The target is a rubrerythrin family protein from Bacillota.

Target sequence: MLSGGVKMFTDFNKFIMDLQTAINGESEAIEFYNKLLEIAPCEEARDFIRHIRDDEMKHYRMFTQLYISLCGRPPVVMEPQVRVTEFCRDVKKAVKDELEAAELYRSMLLSTTNMRIRDIMFETMTDEMEHATRLTFIYSMSDCHEPECETGTN

Starting minibinder sequence: MEDLYEELFDDFEEFFEENRDNSEGRPLIVKYARRMARLFFIHAFIIYLFKLSKSSSPEEREEVKREYLEERESIGRRFSRLFERLRS

Modelled complex:
């Protein structure tokens, strides 16, 4: 019989797996944005991308510290293999990745009653949503075109 | 993206009601509300910048500005009501 107390995690092992996924994603994102800066078309785009990258570095540190506190050891993080070759396509990919990250962080937020962890997940989730907005603006101002995206206007 | 913003607001409303009397949760409610307000205002401003960049006439720019100011006021009213609830 369960003690009847409120569990802190819906599924602790799943949370740790999701946290590892988040750490790997943040490590990849940092490398991705560093490379994206090298091919950005203007200073305004570079300013937004730097802001986003700095946030991802913050997220990486927060998630790593959280992992250590929960598991008693640092996470294993492989060196990311990231290719950035075409600004418009890669920015569009980044929008999708940021939204997917926001959804992951939302699911992690909803899976726990630990208030410190909920604080971390809410902050990082809302950062990722802001990033998607900034990247969408960069895409629009960079004269990017997708045939599928350009069809349908009357 | 607009759907995600409404889901976020709904999640917050649930969190607010579950934790409004919880001493550990109340500081987080204030922080969450402030971050949500920032997110909504930034989103509205970025949409404004995008529409402004596509405007080709003074008349279009004035309309874009009016729409932005209306949206900004709407966001302001929505979060003002929320912050009033935090103080009651």

Every structure and outcome described here is computed rather than measured.

What happens to binding when we mutate the binder's Phe15 to Ser, Glu24 to Lys and Gly25 to Ala?

Prediction: Binding is greatly reduced. Phe15 normally rests against target Met115 and Arg118, while the other two positions hardly engage the target. The variant has no reliable bound pose. Losing the ring is a plausible cause, though it is not tested alone.

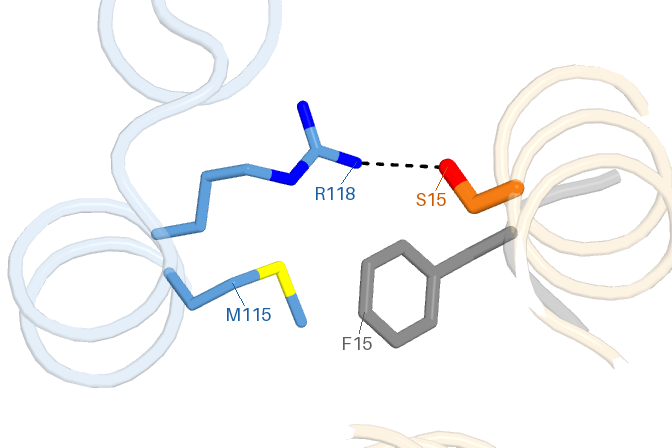
Phe15 to Ser near target Met115 and Arg118, with the old side chain gray, the new one orange and target residues blue. These views use one predicted model apiece and draw its polar contacts as dashes; the discussion ignores those that don't recur across predictions.

Does combining Tyr5 to Trp, Glu24 to Ile and Leu39 to Gln improve on the working design, still the starting sequence?

Prediction: No, binding declines. Trp5 keeps tyrosine's contact with target Met129 but lacks its hydrogen bond to Thr133. Gln39 hydrogen bonds to target Glu130 but gives up leucine's packing against Met129. Either loss could matter.

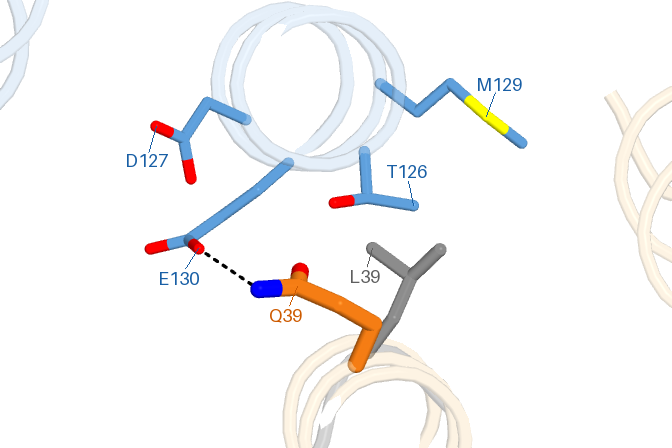
Leu39 to Gln beside target Thr126, Asp127, Met129 and Glu130.

Is Tyr32 to Glu a gain-of-binding mutation?

Prediction: No, it loses heavily. Tyr32 lies against target Asp119 and Phe122 and hydrogen bonds to the backbone of Arg118. With glutamate, the binder cannot be placed confidently, suggesting that this design depends on those contacts.

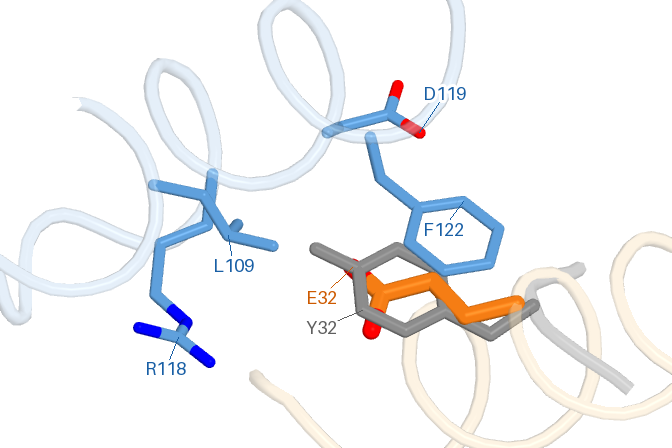
Tyr32 to Glu beside target Arg118, Asp119 and Phe122.

How does affinity change with Asp11 to Arg, Phe15 to Ile and His43 to Phe?

Prediction: Affinity falls sharply, and no dependable pose emerges. Arginine puts a positive charge where Asp11 pairs with target Arg106, isoleucine removes the ring beside target Met115, and phenylalanine cannot reproduce histidine's hydrogen bond to target Thr133. Any of these may contribute.

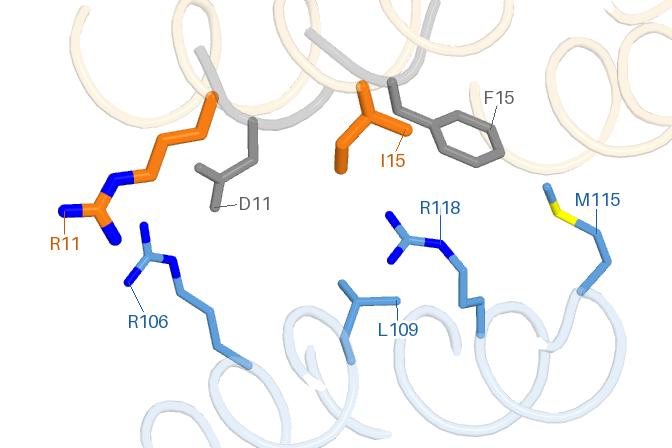
Phe15 to Ile and Asp11 to Arg, laid onto the earlier pose, near target Arg106, Met115 and Arg118.

What does Asp11 to Pro do to binding?

Prediction: Binding is much weaker, with no trustworthy pose. Proline cannot form the salt bridge to target Arg106. It also lacks a backbone amide hydrogen, so it may disrupt the binder's first helix.

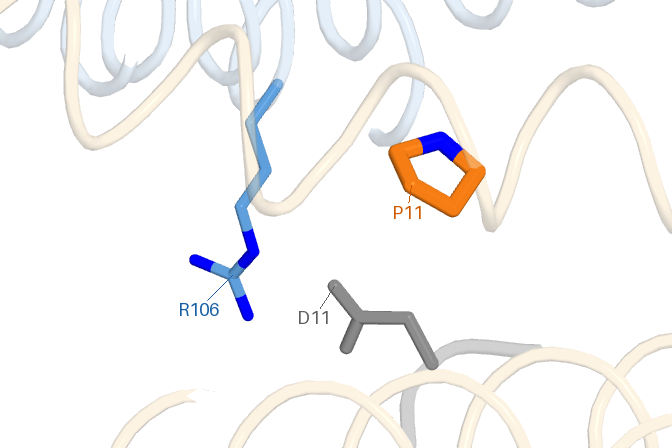
Asp11 to Pro, overlaid on the earlier pose, beside target Arg106.

Does the Leu4 to Glu variant bind better than the working design?

Prediction: No, binding declines. Leu4 sits against target Glu103 and Met129, whereas Glu4 makes no lasting contact, perhaps because the two glutamates repel. Binder Met1 also leaves target Ala132, and binder His43 loses its hydrogen bond to target Thr133.

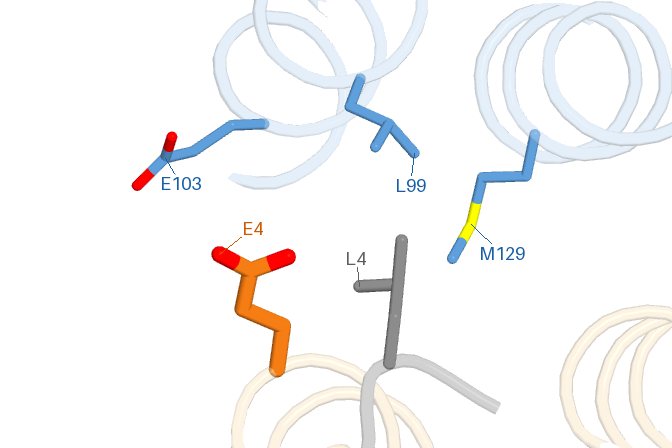
Leu4 to Glu near target Leu99, Glu103 and Met129.

Should we count Phe50 to Val as a gain?

Prediction: Yes, it gains binding. On the binder's second helix, Phe50 meets target Ser140, while valine reaches both Ser140 and Phe137. The smaller nonpolar side chain appears to fit this end of the site better. Val50 joins the working design.

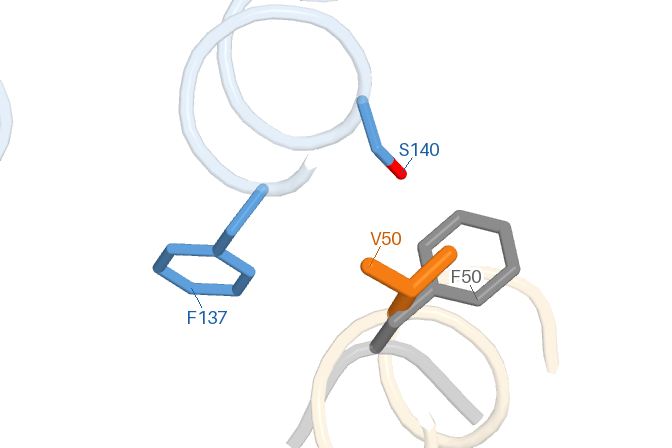
Phe50 to Val beside target Phe137 and Ser140.

Which way does affinity move with Ile46 to Leu?

Prediction: Affinity rises greatly. Leucine retains contact with target Thr133 and Phe137 and adds Arg134. Binder Met36 and His43 also gain packing against target Phe122 and Thr133, respectively. Leucine is the same size as isoleucine but branches farther from the backbone, which may seat the helix better. Leu46 is carried forward.

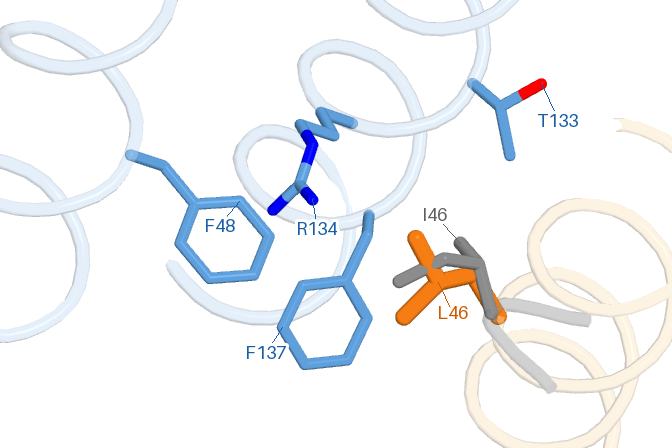
Ile46 to Leu among target Phe48, Thr133, Arg134 and Phe137.

What is the consequence of Val50 to Glu?

Prediction: Binding is greatly reduced. Glutamate hydrogen bonds to target Ser140 but loses contact with Phe137, while binder Ser53 loses its own bond to that serine. The new polar contact seems a poor trade for nonpolar packing.

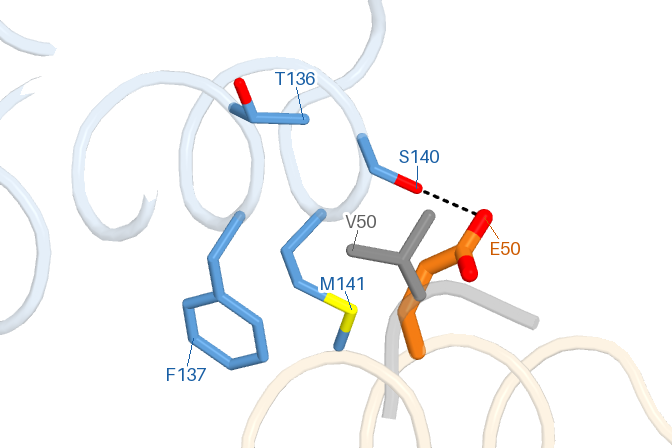
Val50 to Glu near target Phe137, Ser140 and Met141.

Does Met36 to Phe improve on the working design?

Prediction: No, binding declines steeply. Both side chains touch target Phe122, but in the variant binder Leu8 loses contact with target Phe122 and Thr126. The rigid ring may crowd a space that flexible methionine can share.

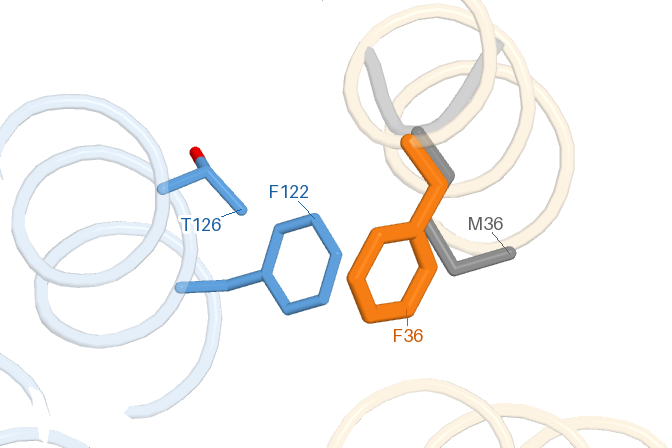
Met36 to Phe beside target Phe122 and Thr126.

Do Glu7 to Gln, Phe15 to Tyr and Leu39 to Arg together gain binding?

Prediction: No, the loss is large. Gln7 trades a salt bridge with target Arg106 for a hydrogen bond, and Tyr15 misses target Met115. Arg39 forms salt bridges with target Asp127 and Glu130 but abandons Met129. The new charge pairs apparently cannot offset the combined losses.

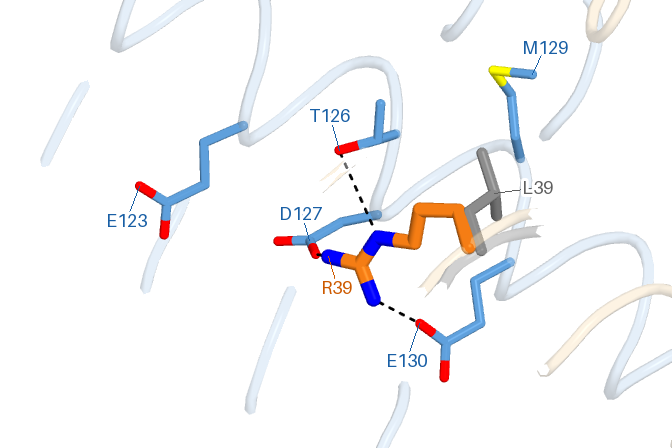
Leu39 to Arg among target Thr126, Asp127, Met129 and Glu130.

How does affinity respond to Glu24 to Ile, Leu39 to Phe and His43 to Ser?

Prediction: Affinity drops steeply, leaving the pose uncertain. The original residues touch target Met115, the patch around Met129, and Thr133, respectively. Phe39 may be too bulky or Ser43 too short, but the three effects cannot be separated.

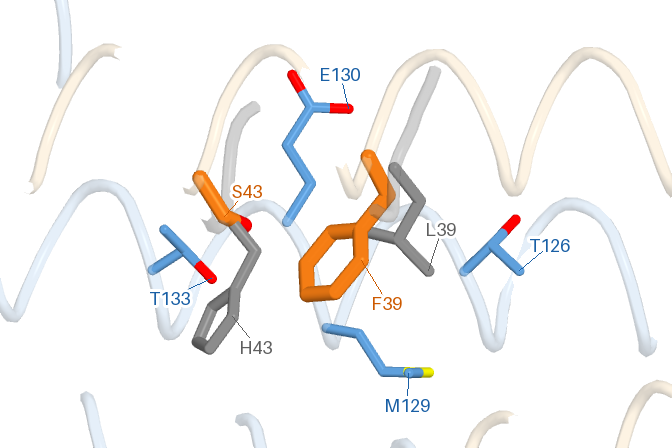
Leu39 to Phe and His43 to Ser near target Thr126, Met129, Glu130 and Thr133.

What follows from Asp11 to Glu?

Prediction: Binding is much weaker. Glutamate preserves both the salt bridge to target Arg106 and the contact with Leu110, yet binder Glu7, Leu8 and His43 each lose some packing. The extra methylene may nudge the binder out of position.

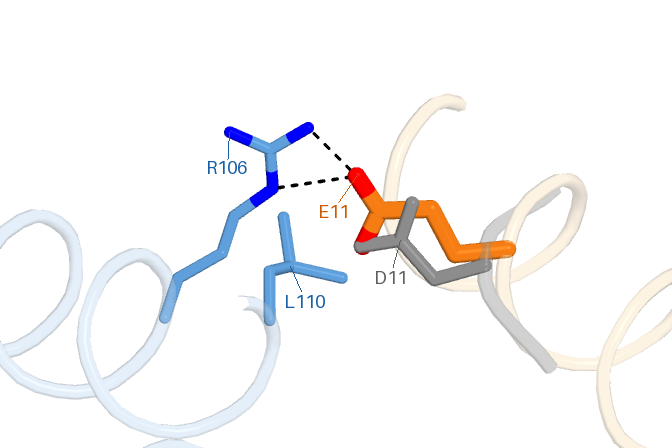
Asp11 to Glu beside target Arg106 and Leu110.

Is binding improved by Asp11 to Arg, Arg38 to Gly and Leu46 to Phe?

Prediction: No, it declines sharply. Arg11 faces the like charge of target Arg106, and Gly38 forfeits a salt bridge to target Glu130. Phe46 reaches target Phe48 but loses Arg134. The broken charge pairs are likely contributors, so the ring's own effect remains unknown.

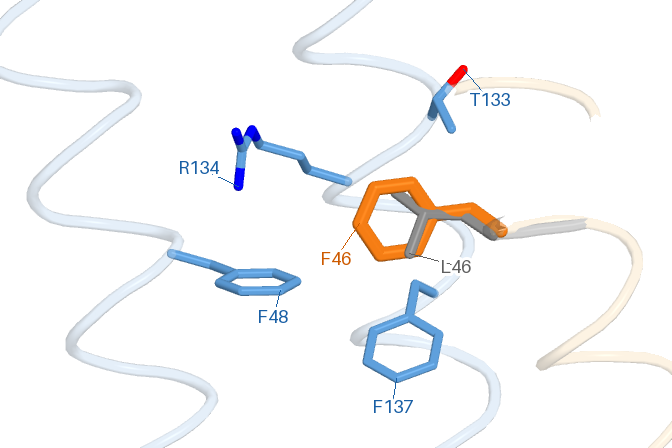
Leu46 to Phe among target Phe48, Thr133, Arg134 and Phe137.

Do Tyr32 to Glu, Ile42 to Leu and Leu49 to Arg make a gain-of-binding variant?

Prediction: Yes, it gains binding. Glu32 forms a salt bridge with target Arg118 and still touches Phe122. Leu42 keeps isoleucine's contact with target Glu130, and Arg49 stays against target Phe137 while adding a salt bridge to Glu44. Since Glu32 alone fares badly in the starting design, it may need support from its companions or from Leu46 and Val50. No single mutation can take the credit, and all three enter the working design.

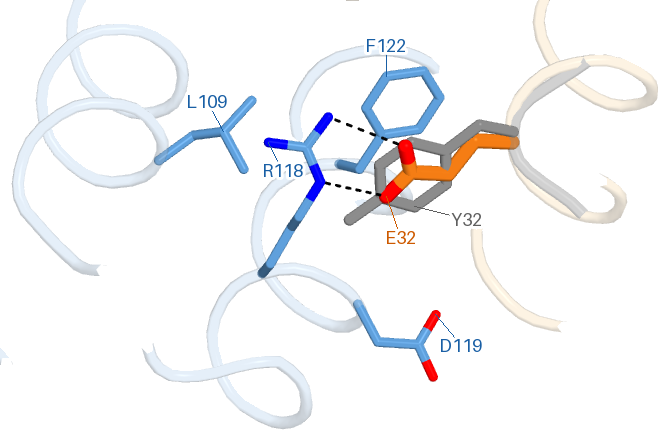
Tyr32 to Glu near target Arg118, Asp119 and Phe122.

What change in affinity comes with Met36 to Arg?

Prediction: Affinity falls greatly. Arginine still meets target Phe122, but binder Glu32 loses its packing and salt bridge with target Arg118. The new positive charge may compete for that glutamate, or be costly to bury.

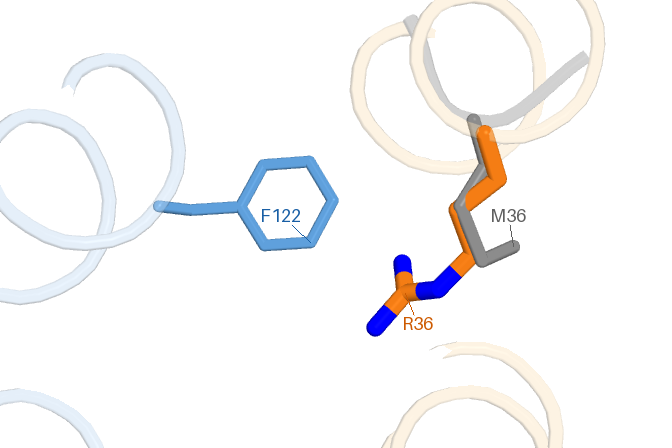
Met36 to Arg beside target Phe122.

How does Phe12 to Asn affect binding?

Prediction: Binding is greatly reduced, and no convincing pose remains. Phe12 only grazes target Phe122, so its interface contacts do not explain the result. It may instead support the binder's own fold.

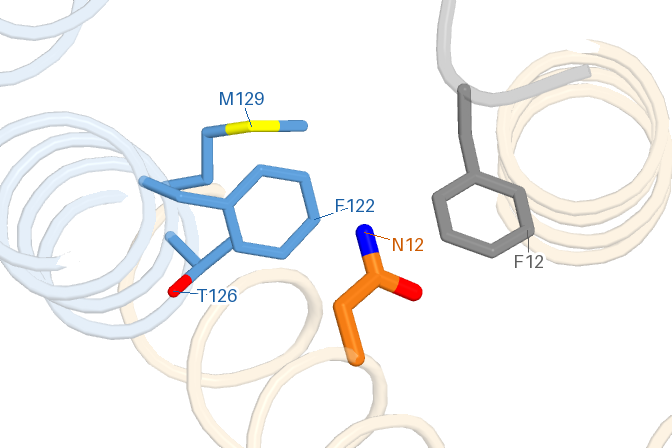
Phe12 to Asn, laid onto the earlier pose, near target Phe122, Thr126 and Met129.

The best design overall carries Tyr32 to Glu, Ile42 to Leu, Ile46 to Leu, Leu49 to Arg and Phe50 to Val. Its interface is modelled confidently, and its predicted binding is far better than the starting design's.

Final sequence: MEDLYEELFDDFEEFFEENRDNSEGRPLIVKEARRMARLFFLHAFLIYRVKLSKSSSPEEREEVKREYLEERESIGRRFSRLFERLRS

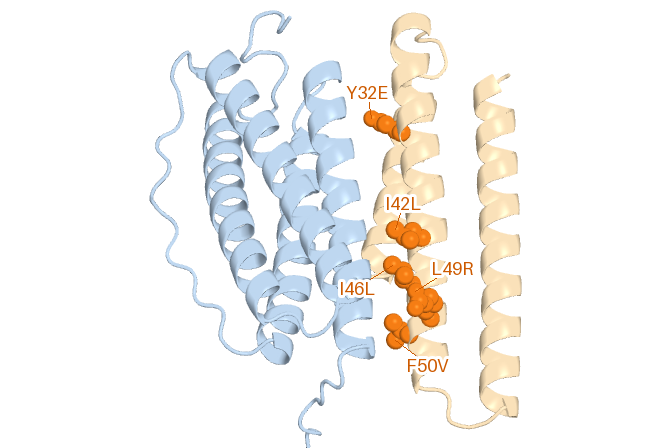
The final complex, with the target pale blue, the binder pale orange and the side chains that differ from the start as orange spheres.

What, then, does this target want from a binder? The predictions favor a closely fitted nonpolar face, with binder Leu4, Leu8, Met36 and Leu39 along target Phe122, Thr126 and Met129, and binder Phe15 against target Met115. Beside target Phe137, they favor leucine at binder position 46 and compact valine at 50, the two gains traceable to single mutations.

Around that face, the favored design pairs charges: binder Glu7 and Asp11 with target Arg106, binder Arg35 with target Asp127, and binder Arg38 with target Glu130. Binder Tyr5 and His43 hydrogen bond to target Thr133. Binder Glu32 and Arg49 reach target Arg118 and Glu44, respectively, but are supported only as part of a combination.

The predictions disfavor glutamate at binder positions 4 and 50, phenylalanine or arginine at 36, asparagine at 12, and proline or even glutamate at 11. Every variant replacing Phe15, Leu39 or His43 also fares worse, though always alongside other mutations. Keeping or adding a salt bridge appears to be insufficient when the surrounding packing suffers.